Reworking an antibody Fv against a winged helix-turn-helix regulator

The target is a winged helix-turn-helix transcriptional regulator from the Terrabacteria group, possibly one domain of the full protein: MMDVGRREVMVGTDGADGTAVELTPTEFTLLHTLLQSPGYVFTRSELIERGLGHEYLGMDRTLDSHIKNLRRKIEPDPKNPTLIQTVYGIGYRLAEP

The starting binder is an antibody Fv, with each chain numbered sequentially from its own first residue: VH: EVQLVESGGGLVQPGGSLRLSCAASGFTLSDDDMSWVRQAPGKGLEWVSVIQNTGLTNYADSVKGRFTISRHNSKNTLYLQMNSLRAEDTAVYYCARITKGGFVWGQGTTVTVSS VL: DIVMTQSPSFLSASVGDRVTITCRASQGIHPLVLAWYQQKPGKAPKLLIYAASKLQSGVPSRFSGSGSGTEFTLTISSLQPEDFATYYCQQTYSSKPITFGQGTKLEIK

Modelled complex:
């Protein structure tokens, strides 16, 4: 559950008793982008362009750092992510409900 | 020129250990997702393990708890530590770089587990 | 786990033939995660097709790939002597084990 006006995301197993988590502007934009198309495989370039801006294209390490920090905030276990999933050699996607 | 050179294979008794190395050149190993894949004699390809550029790892069920993937960034080298080896671990082990959803392979190193 | 099943497992064909190999995934996958490899005896696998349909640099244009969802195909439009090999499909879909098809051995008739 994402509140665009407050840059807050509700994190929980059933959504009824979720915990509010504040995101940085970059983390919020990346998650908002992923939430627009659950299950869609975004390349690193697509996410950089939409989430960081065209001038950051080719800076895959910067994107990966933001994804890592986002996972720390919203994943039940960031070491075994189930929400924001890596697509090896390509990019990321949001798991479908 | 991108190259992956595996080493460290050999003959080992059941229950033994080996560490495989994969020396990478032509790219920075820690920028990419890297994988180990094995092939038993006369058999198909079997994924073994992956390490993401972020450091996250995953393993095939058949090796989980026995094998550990790792890397040494300053040496640009990927490792596979194999413990508690079994006869069914006998295979050619390939190191692979994952780019654009495809694997770019080394030439492999042979591990034989036999009494 | 996403099981990749190739058909046929074995194929006998003549030089010049058109050959089609099918790879079926046990659940839908995005084409971006689907690749095809060629392997000759004693050699490492060689990437032919990535992203289901994109030809790897240096691979002859007689090779092509297509498909989406659960069904993907590799086609060789006019078989050459050097094309006799074993072919594998592969998926790298996230959060699940990376899996290969069981292989298709293509032999000369």
């Amino acid at each position: 559950m994402m509140d665009v006006g407050r840059r807050e995301v509700m994190v929980g197993t059933d959504g009824a008793d979720g915990t509010a988590v504040e995101l940085t502007p970059t983390e919020f934009t990346l998650l908002h982008t992923l939430l627009q198309s659950p299950g869609y495989v975004f390349t690193r370039s697509e996410l950089i362009e939409r989430g960081l801006g065209h001038e950051y294209l080719g800076m895959d390490r910067t994107l990966d750092s933001h994804i890592k920090n986002l996972r720390r905030k919203i994943e039940p276990d960031p070491k075994n992510p189930t929400l924001i999933q890596t697509v090896y050699g390509i990019g990321y996607r949001l798991a479908e409900p | 020129e991108v190259q992956l050179v595996e080493s460290g294979g050999g003959l080992v008794q059941p229950g033994g250990s080996l560490r495989l190395s994969c020396a990478a050149s032509g790219f920075t190993l820690s920028d990419d997702d890297m994988s180990w894949v094995r092939q038993a004699p006369g058999k198909g390809l079997e994924w073994v393990s992956v390490i993401q550029n972020t450091g996250l790892t995953n393993y095939a069920d058949s090796v989980k708890g026995r094998f550990t993937i790792s890397r040494h960034n300053s040496k640009n080298t990927l490792y596979l530590q194999m413990n508690s080896l079994r006869a069914e671990d006998t295979a050619v082990y390939y190191c692979a770089r994952i780019t654009k959803g495809g694997f770019v392979w080394g030439q492999g190193t042979t591990v034989t587990v036999s009494s | 786990d996403i099981v990749m099943t190739q058909s046929p497992s074995f194929l006998s064909a003549s030089v010049g033939d058109r050959v089609t190999i099918t790879c079926r995934a046990s659940q839908g996958i995005h084409p971006l995660v689907l690749a095809w490899y060629q392997q000759k005896p004693g050699k490492a696998p060689k990437l032919l097709i990535y992203a289901a349909s994109k030809l790897q640099s240096g691979v002859p244009s007689r090779f092509s790939g297509s498909g989406s969802g659960t069904e993907f195909t590799l086609t060789i439009s006019s078989l050459q002597p050097e094309d006799f090999a074993t072919y594998y499909c592969q998926q790298t879909y996230s959060s699940k084990p990376i899996t290969f098809g069981q292989g298709t051995k293509l032999e000369i008739k």

Every structure, contact and binding outcome described here is the output of a model, and none has been measured in a laboratory.

1. The first candidate carries four replacements: heavy-chain T54I, L56W and I98V, and light-chain L32F. In the template, heavy-chain T54 in CDR-H2 rests against the target's D64, and L56 in the same loop covers K79 and P81. Heavy-chain I98 in CDR-H3 sits on Y88, while light-chain L32 in CDR-L1 meets I90. Binding with these four replacements is predicted to worsen. The model settles on no reliable pose, so there are no new contacts to read. Tryptophan is much bulkier than leucine and may crowd the K79 and P81 site, but the four changes can't be separated. The template stays as it is.

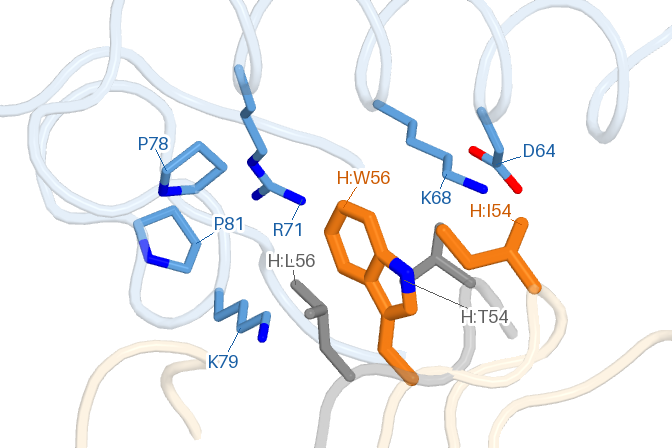
Heavy-chain T54I and L56W near the target's D64, K68, R71, P78, K79 and P81, with old side chains in gray, new ones in orange and target residues in blue. Dashes in these pictures mark polar contacts in a single prediction; the discussion ignores those that don't recur across predictions.

2. The next candidate combines heavy-chain N53Y and I98M with light-chain Y93D and S94Y. Heavy-chain N53 hydrogen-bonds to the target's D64, and I98 packs against Y88. Light-chain Y93, in CDR-L3, stacks on R93 and hydrogen-bonds to it. Its neighbor S94 hydrogen-bonds to Q85, R93 and the backbone of T86. If these four replacements are introduced into the binder, binding to the target is predicted to weaken. Again the model gives no dependable pose. Replacing small S94 with a large tyrosine could disturb that polar cluster, though no single change can be blamed. The template is unchanged.

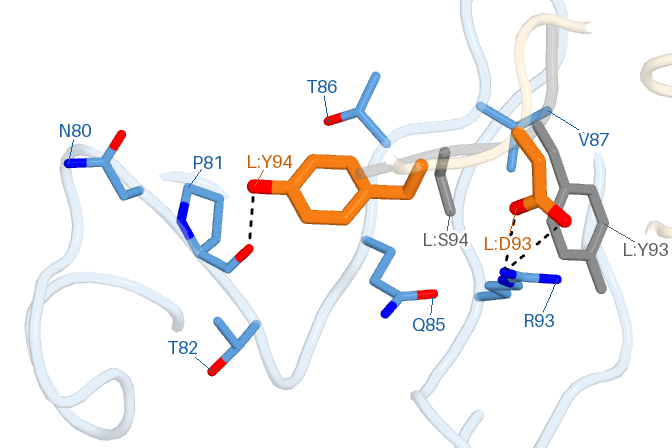
Light-chain Y93D and S94Y near the target's N80, P81, T82, Q85, T86, V87 and R93.

3. Now a single replacement, heavy-chain N53E. The asparagine, in CDR-H2, hydrogen-bonds to D64 on a target helix. Were the binder to take on N53E, the expected result would be a loss of binding. No trustworthy contacts can be described for the glutamate. The likely reason is charge: glutamate and the target's D64 are both negative and should repel each other. The template keeps N53.

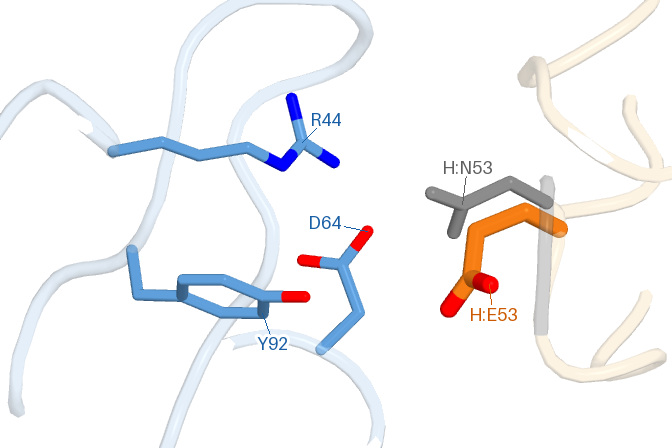
Heavy-chain N53E near the target's R44, D64 and Y92.

4. We move to CDR-L3 and light-chain T92I. The threonine packs against the target's Y88, a loop tyrosine that both antibody chains touch. Binding with T92I is predicted to hold at about the same level. The isoleucine still packs on Y88, which suggests that this contact doesn't depend on the threonine's hydroxyl. The replacement isn't carried forward.

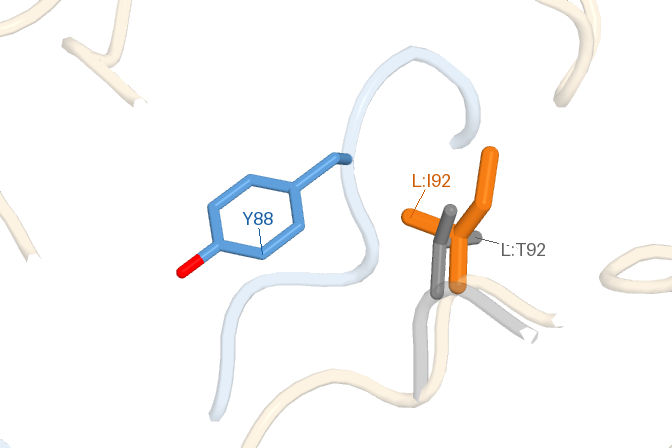
Light-chain T92I beside the target's Y88.

5. The same position now receives a smaller branched side chain, light-chain T92V, again replacing a threonine that lies on the target's Y88. If T92V is introduced into the binder, predicted binding to the target stays about the same. This time the pose is too uncertain to show what the valine touches. Valine is close to threonine in size, which may be why little changes. T92 stays in the template.

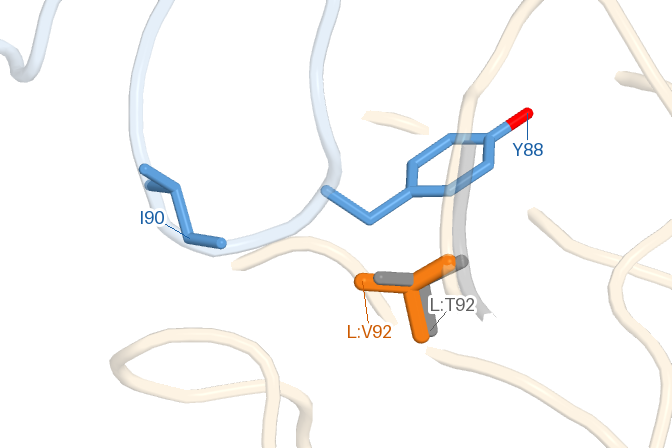
Light-chain T92V near the target's Y88 and I90.

6. Back to heavy-chain position 53, with N53T. The template's asparagine holds its hydrogen bond to the target's D64. Were the binder to take on N53T, the predicted result would be an improvement in binding. Threonine keeps the hydrogen bond to D64. It is small, polar and uncharged, which plausibly suits a site beside an acid. Some light-chain contacts disappear, however: L32 leaves I90, and S94 and S95 both let go of Q85. The listed contacts therefore don't fully explain the gain. N53T enters the template.

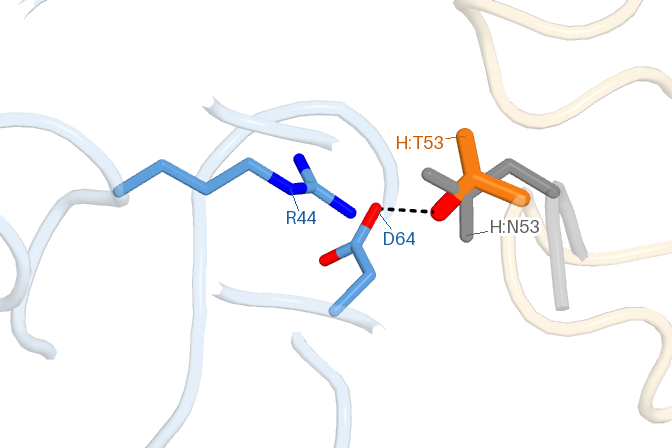
Heavy-chain N53T near the target's R44 and D64.

7. This candidate has four replacements: heavy-chain Q52L, T54S and G101Y, and light-chain S94V. Heavy-chain Q52 hydrogen-bonds to the target's T86 and packs on T86 and Y88, while T54 lies against D64. Heavy-chain G101 only grazes Y88, G89 and I90. In the current template, light-chain S94 makes no more than light contact with the strand from Q85 to Y88 and with R93. Binding with this set is predicted to worsen by a wide margin. No reliable pose emerges. Leucine can't replace glutamine's side-chain hydrogen bond to T86, which may contribute, but the combination hides each replacement's share. The template stands.

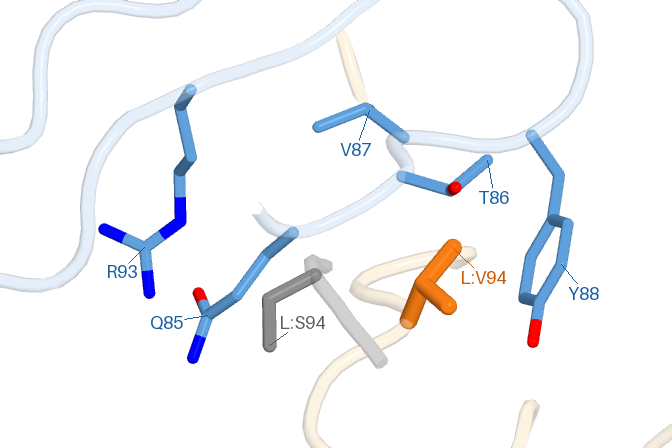
Light-chain S94V, laid onto the earlier design's pose, near the target's Q85, T86, V87, Y88 and R93.

8. Another set of four: heavy-chain L56K, I98L and K100R, with light-chain I98V. Heavy-chain L56 covers the target's K79 and P81, and heavy-chain I98 packs on Y88 and G89. K100 pairs with G89 backbone to backbone, and light-chain I98 also leans on Y88. If these replacements are introduced into the binder, binding to the target is predicted to weaken greatly. The model offers no confident arrangement. A lysine at position 56 would put a positive charge near the target's K79, a plausible source of repulsion, though the other three changes may matter too. Nothing is carried forward.

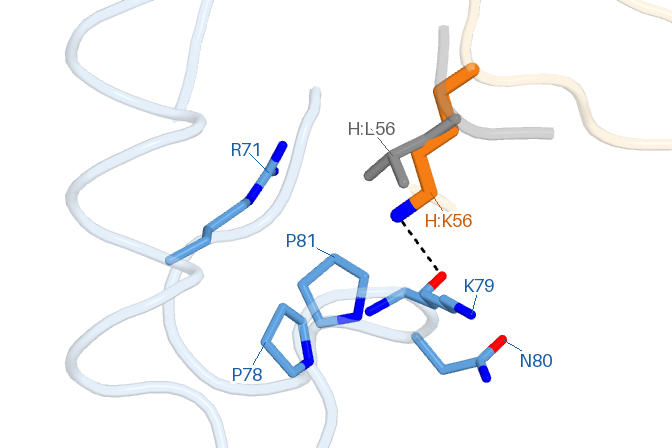
Heavy-chain L56K near the target's R71, P78, K79, N80 and P81.

9. Light-chain S94Q comes alone. The serine in the template only brushes the target's Q85, T86, V87, Y88 and R93. Were the binder to take on S94Q, the predicted result would be an improvement in binding. The glutamine itself makes only slight contact, with Y88 and R93. The clearer changes are nearby: L32 again packs on I90, and Y93 now packs on V41 and hydrogen-bonds to the backbone of G39, giving up its bond to R93. Perhaps the longer polar side chain favors this rearrangement, since its own contacts don't account for the gain. S94Q joins the template.

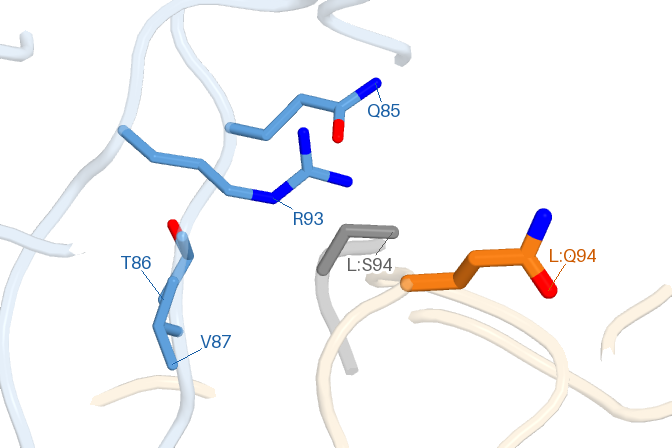
Light-chain S94Q near the target's Q85, T86, V87 and R93.

10. Heavy-chain Q52E changes a neutral side chain to an acidic one. Q52 hydrogen-bonds to the target's T86 and packs on T86 and Y88. Binding with Q52E is predicted to hold at about the same level. The glutamate keeps those contacts and adds a salt bridge to R71, as expected from opposite charges. Heavy-chain D33 also gains a salt bridge, to R44. Against this, heavy-chain N58 loses its hydrogen bond to Y88, and light-chain Y93 loses G39 and V41. These losses may offset the new charge pairs. Q52 remains in the template.

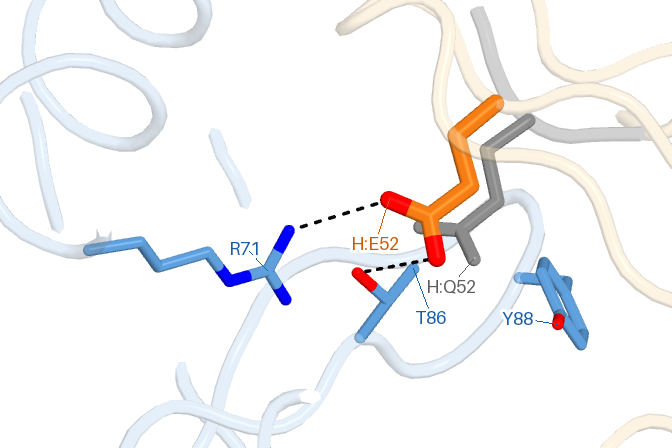
Heavy-chain Q52E near the target's R71, T86 and Y88.

11. Light-chain K96G removes a long, charged side chain from CDR-L3. K96 only skims the target's N80 and Y88. If K96G is introduced into the binder, binding to the target is predicted to weaken. The glycine has no steady contact. Neighboring Q94 gains a backbone pairing with T86, but heavy-chain N58 loses its bond to Y88, and light-chain Y93 gives up G39 and V41. The likely reading is that these losses outweigh the gain. K96 stays in this template.

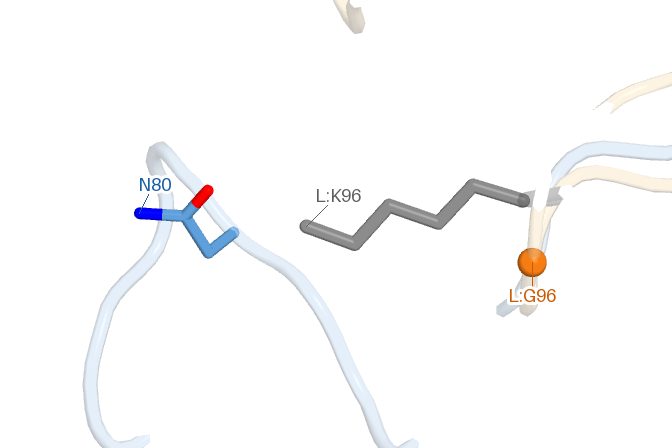
Light-chain K96G near the target's N80.

12. Heavy-chain L56Y tests an aromatic side chain with a hydroxyl where leucine packs on the target's K79 and P81. Were the binder to take on L56Y, the expected result would be a loss of binding. The tyrosine packs on R71 instead, and the contacts with K79 and P81 are gone. Its larger ring may not fit where the compact leucine does. The template keeps L56.

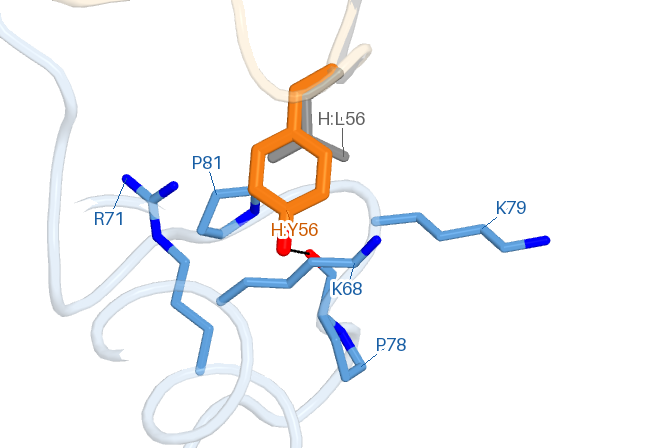
Heavy-chain L56Y near the target's K68, R71, P78, K79 and P81.

13. Heavy-chain L56F keeps the ring but drops the hydroxyl, at the same leucine over the target's K79 and P81. Binding with L56F is predicted to worsen sharply. No dependable pose remains. Phenylalanine is as greasy as leucine, so lost hydrophobicity is an unlikely cause, and the ring's size and flat shape are the more plausible problem. L56 stays.

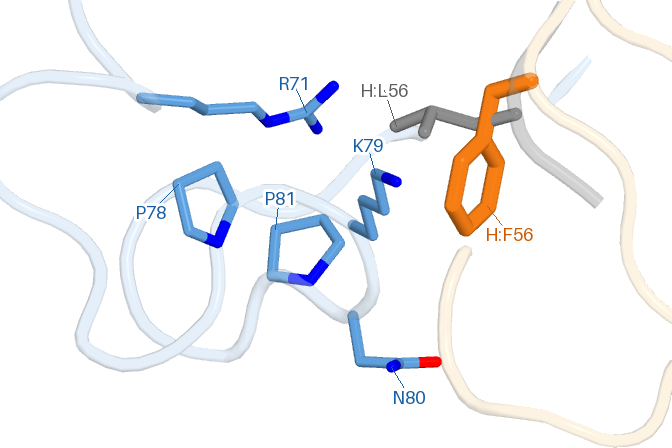
Heavy-chain L56F near the target's R71, P78, K79, N80 and P81.

14. Here four replacements arrive together: heavy-chain D33F and Q52E, and light-chain V33A and S95T. Heavy-chain D33 packs on the target's Y88 and hydrogen-bonds to the backbone of G89, while Q52 engages T86 and Y88. Light-chain V33 barely reaches V41, V87 and I90. S95 hydrogen-bonds to the backbone of T86 and, through its own backbone, to Y88. If this set is introduced into the binder, predicted binding to the target improves. F33 now packs on D64, T86 and Y88, E52 forms a salt bridge with R71, and T95 keeps its bond to T86 while packing on Y88. An aromatic side chain beside Y88 is a reasonable fit, but the gain belongs to the set. All four enter the template.

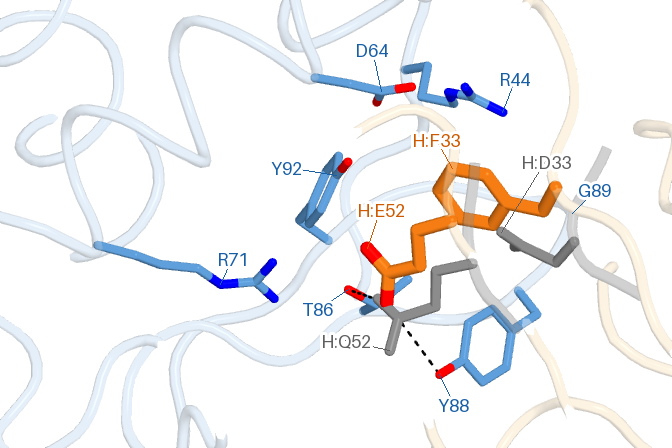
Heavy-chain D33F and Q52E near the target's R44, D64, R71, T86, Y88, G89 and Y92.

15. Light-chain Y93W enlarges an aromatic residue that packs on the target's V41 and bonds to R93 through its backbone. Were the binder to take on Y93W, the predicted result would be a loss of binding. The tryptophan actually touches more, packing on V41, V87 and R93. Yet heavy-chain E52 loses its contacts with T86, and light-chain T92 loses a bond to the backbone of Y88. The bulkier side chain may gain local contact at the expense of the rest. Y93 stays.

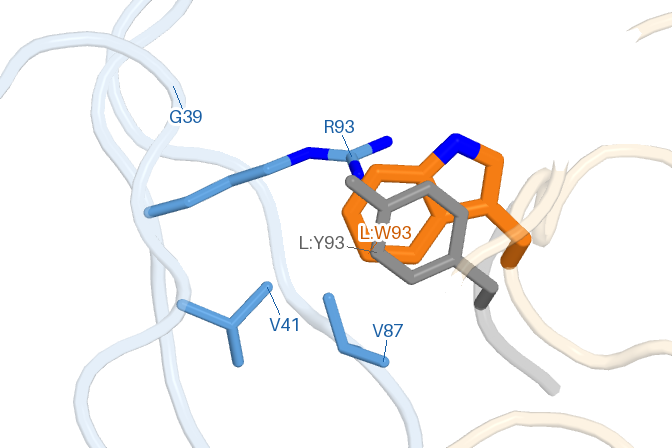
Light-chain Y93W near the target's G39, V41, V87 and R93.

16. Heavy-chain T54V swaps a hydroxyl for a methyl. T54 packs on the target's D64 and K68, and its backbone hydrogen-bonds to K68. Binding with T54V is predicted to stay about the same. Valine retains all of these contacts, consistent with its similar size and with a hydrogen bond that comes from the backbone. The template keeps T54.

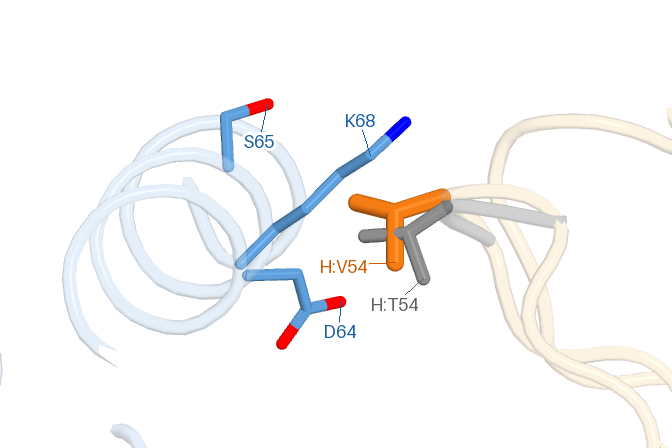
Heavy-chain T54V near the target's D64, S65 and K68.

17. Light-chain K96G returns, now in a template containing the four replacements from candidate 14. Here K96 has no steady contact with the target. If K96G is introduced into this binder, binding to the target is predicted to improve. The glycine merely grazes Y88, and T92 loses its bond to that residue's backbone, so the contacts don't explain the gain. The same replacement was unfavorable earlier, which suggests that its effect depends on the surrounding residues. K96G joins the template.

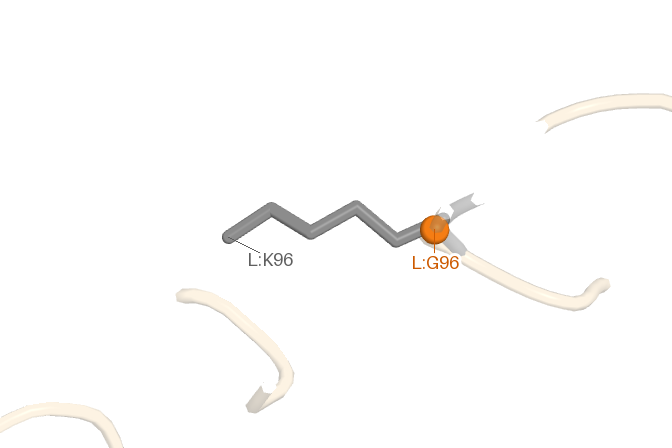
Light-chain K96G, with no target residue close enough to be drawn.

18. Light-chain P97S replaces a proline that has no steady contact with the target. Were the binder to take on P97S, the expected result would be no real change in binding. The serine brushes Y88. Light-chain H30 regains V41 and T92 regains Y88, while T95 stops packing on Y88. These gains and losses may roughly cancel. P97 stays.

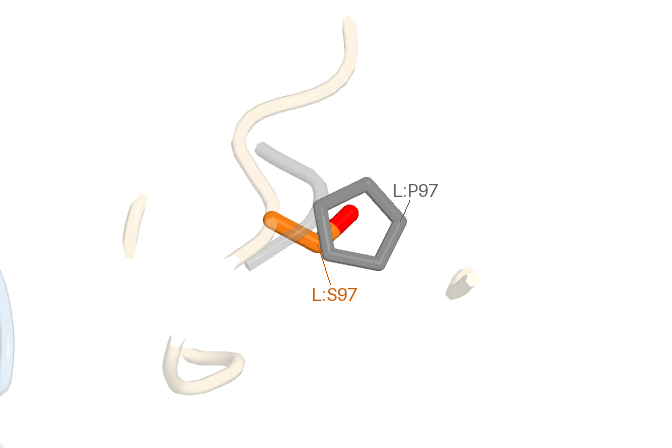
Light-chain P97S, with no target residue close enough to be drawn.

The overall best is the template formed at candidate 17, predicted to bind far better than the starting Fv, with heavy-chain D33F, Q52E and N53T and light-chain V33A, S94Q, S95T and K96G: VH: EVQLVESGGGLVQPGGSLRLSCAASGFTLSDDFMSWVRQAPGKGLEWVSVIETTGLTNYADSVKGRFTISRHNSKNTLYLQMNSLRAEDTAVYYCARITKGGFVWGQGTTVTVSS VL: DIVMTQSPSFLSASVGDRVTITCRASQGIHPLALAWYQQKPGKAPKLLIYAASKLQSGVPSRFSGSGSGTEFTLTISSLQPEDFATYYCQQTYQTGPITFGQGTKLEIK

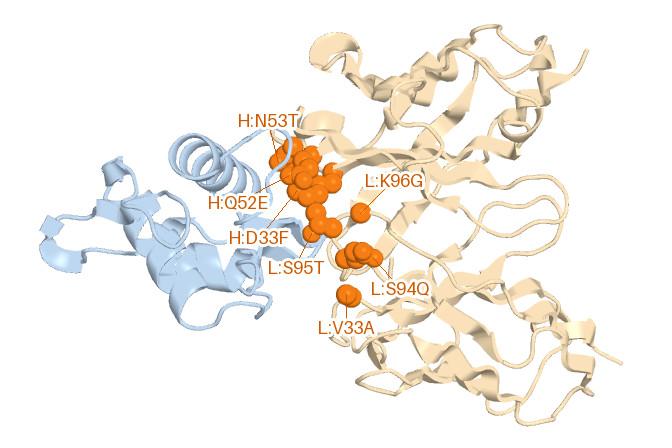
The whole final complex, with the target in pale blue, the binder in pale orange and the side chains that differ from the start as orange spheres.

So what does this target want from a binder? The predictions favor a heavy chain that surrounds the target's Y88 and T86, with F33, V50, E52 and I98 all packing on Y88. An acid at position 52 suits R71, though alone it brings no predicted gain. Position 53, facing D64, favors a small, uncharged polar residue; glutamate is best avoided. Position 54 accepts threonine or valine. Position 56 favors leucine over K79 and P81: tyrosine and phenylalanine each do worse alone, and tryptophan and lysine appear only in sets that fail.

On the light chain, the predictions favor tyrosine at 93 over tryptophan, glutamine over serine at 94, and a small side chain at 95 that can bond to the backbone of T86, although S95T was tried only within a set. Position 92 is tolerant. Glycine at 96 is favored only in the later template, so it's worth retesting whenever its neighbors change.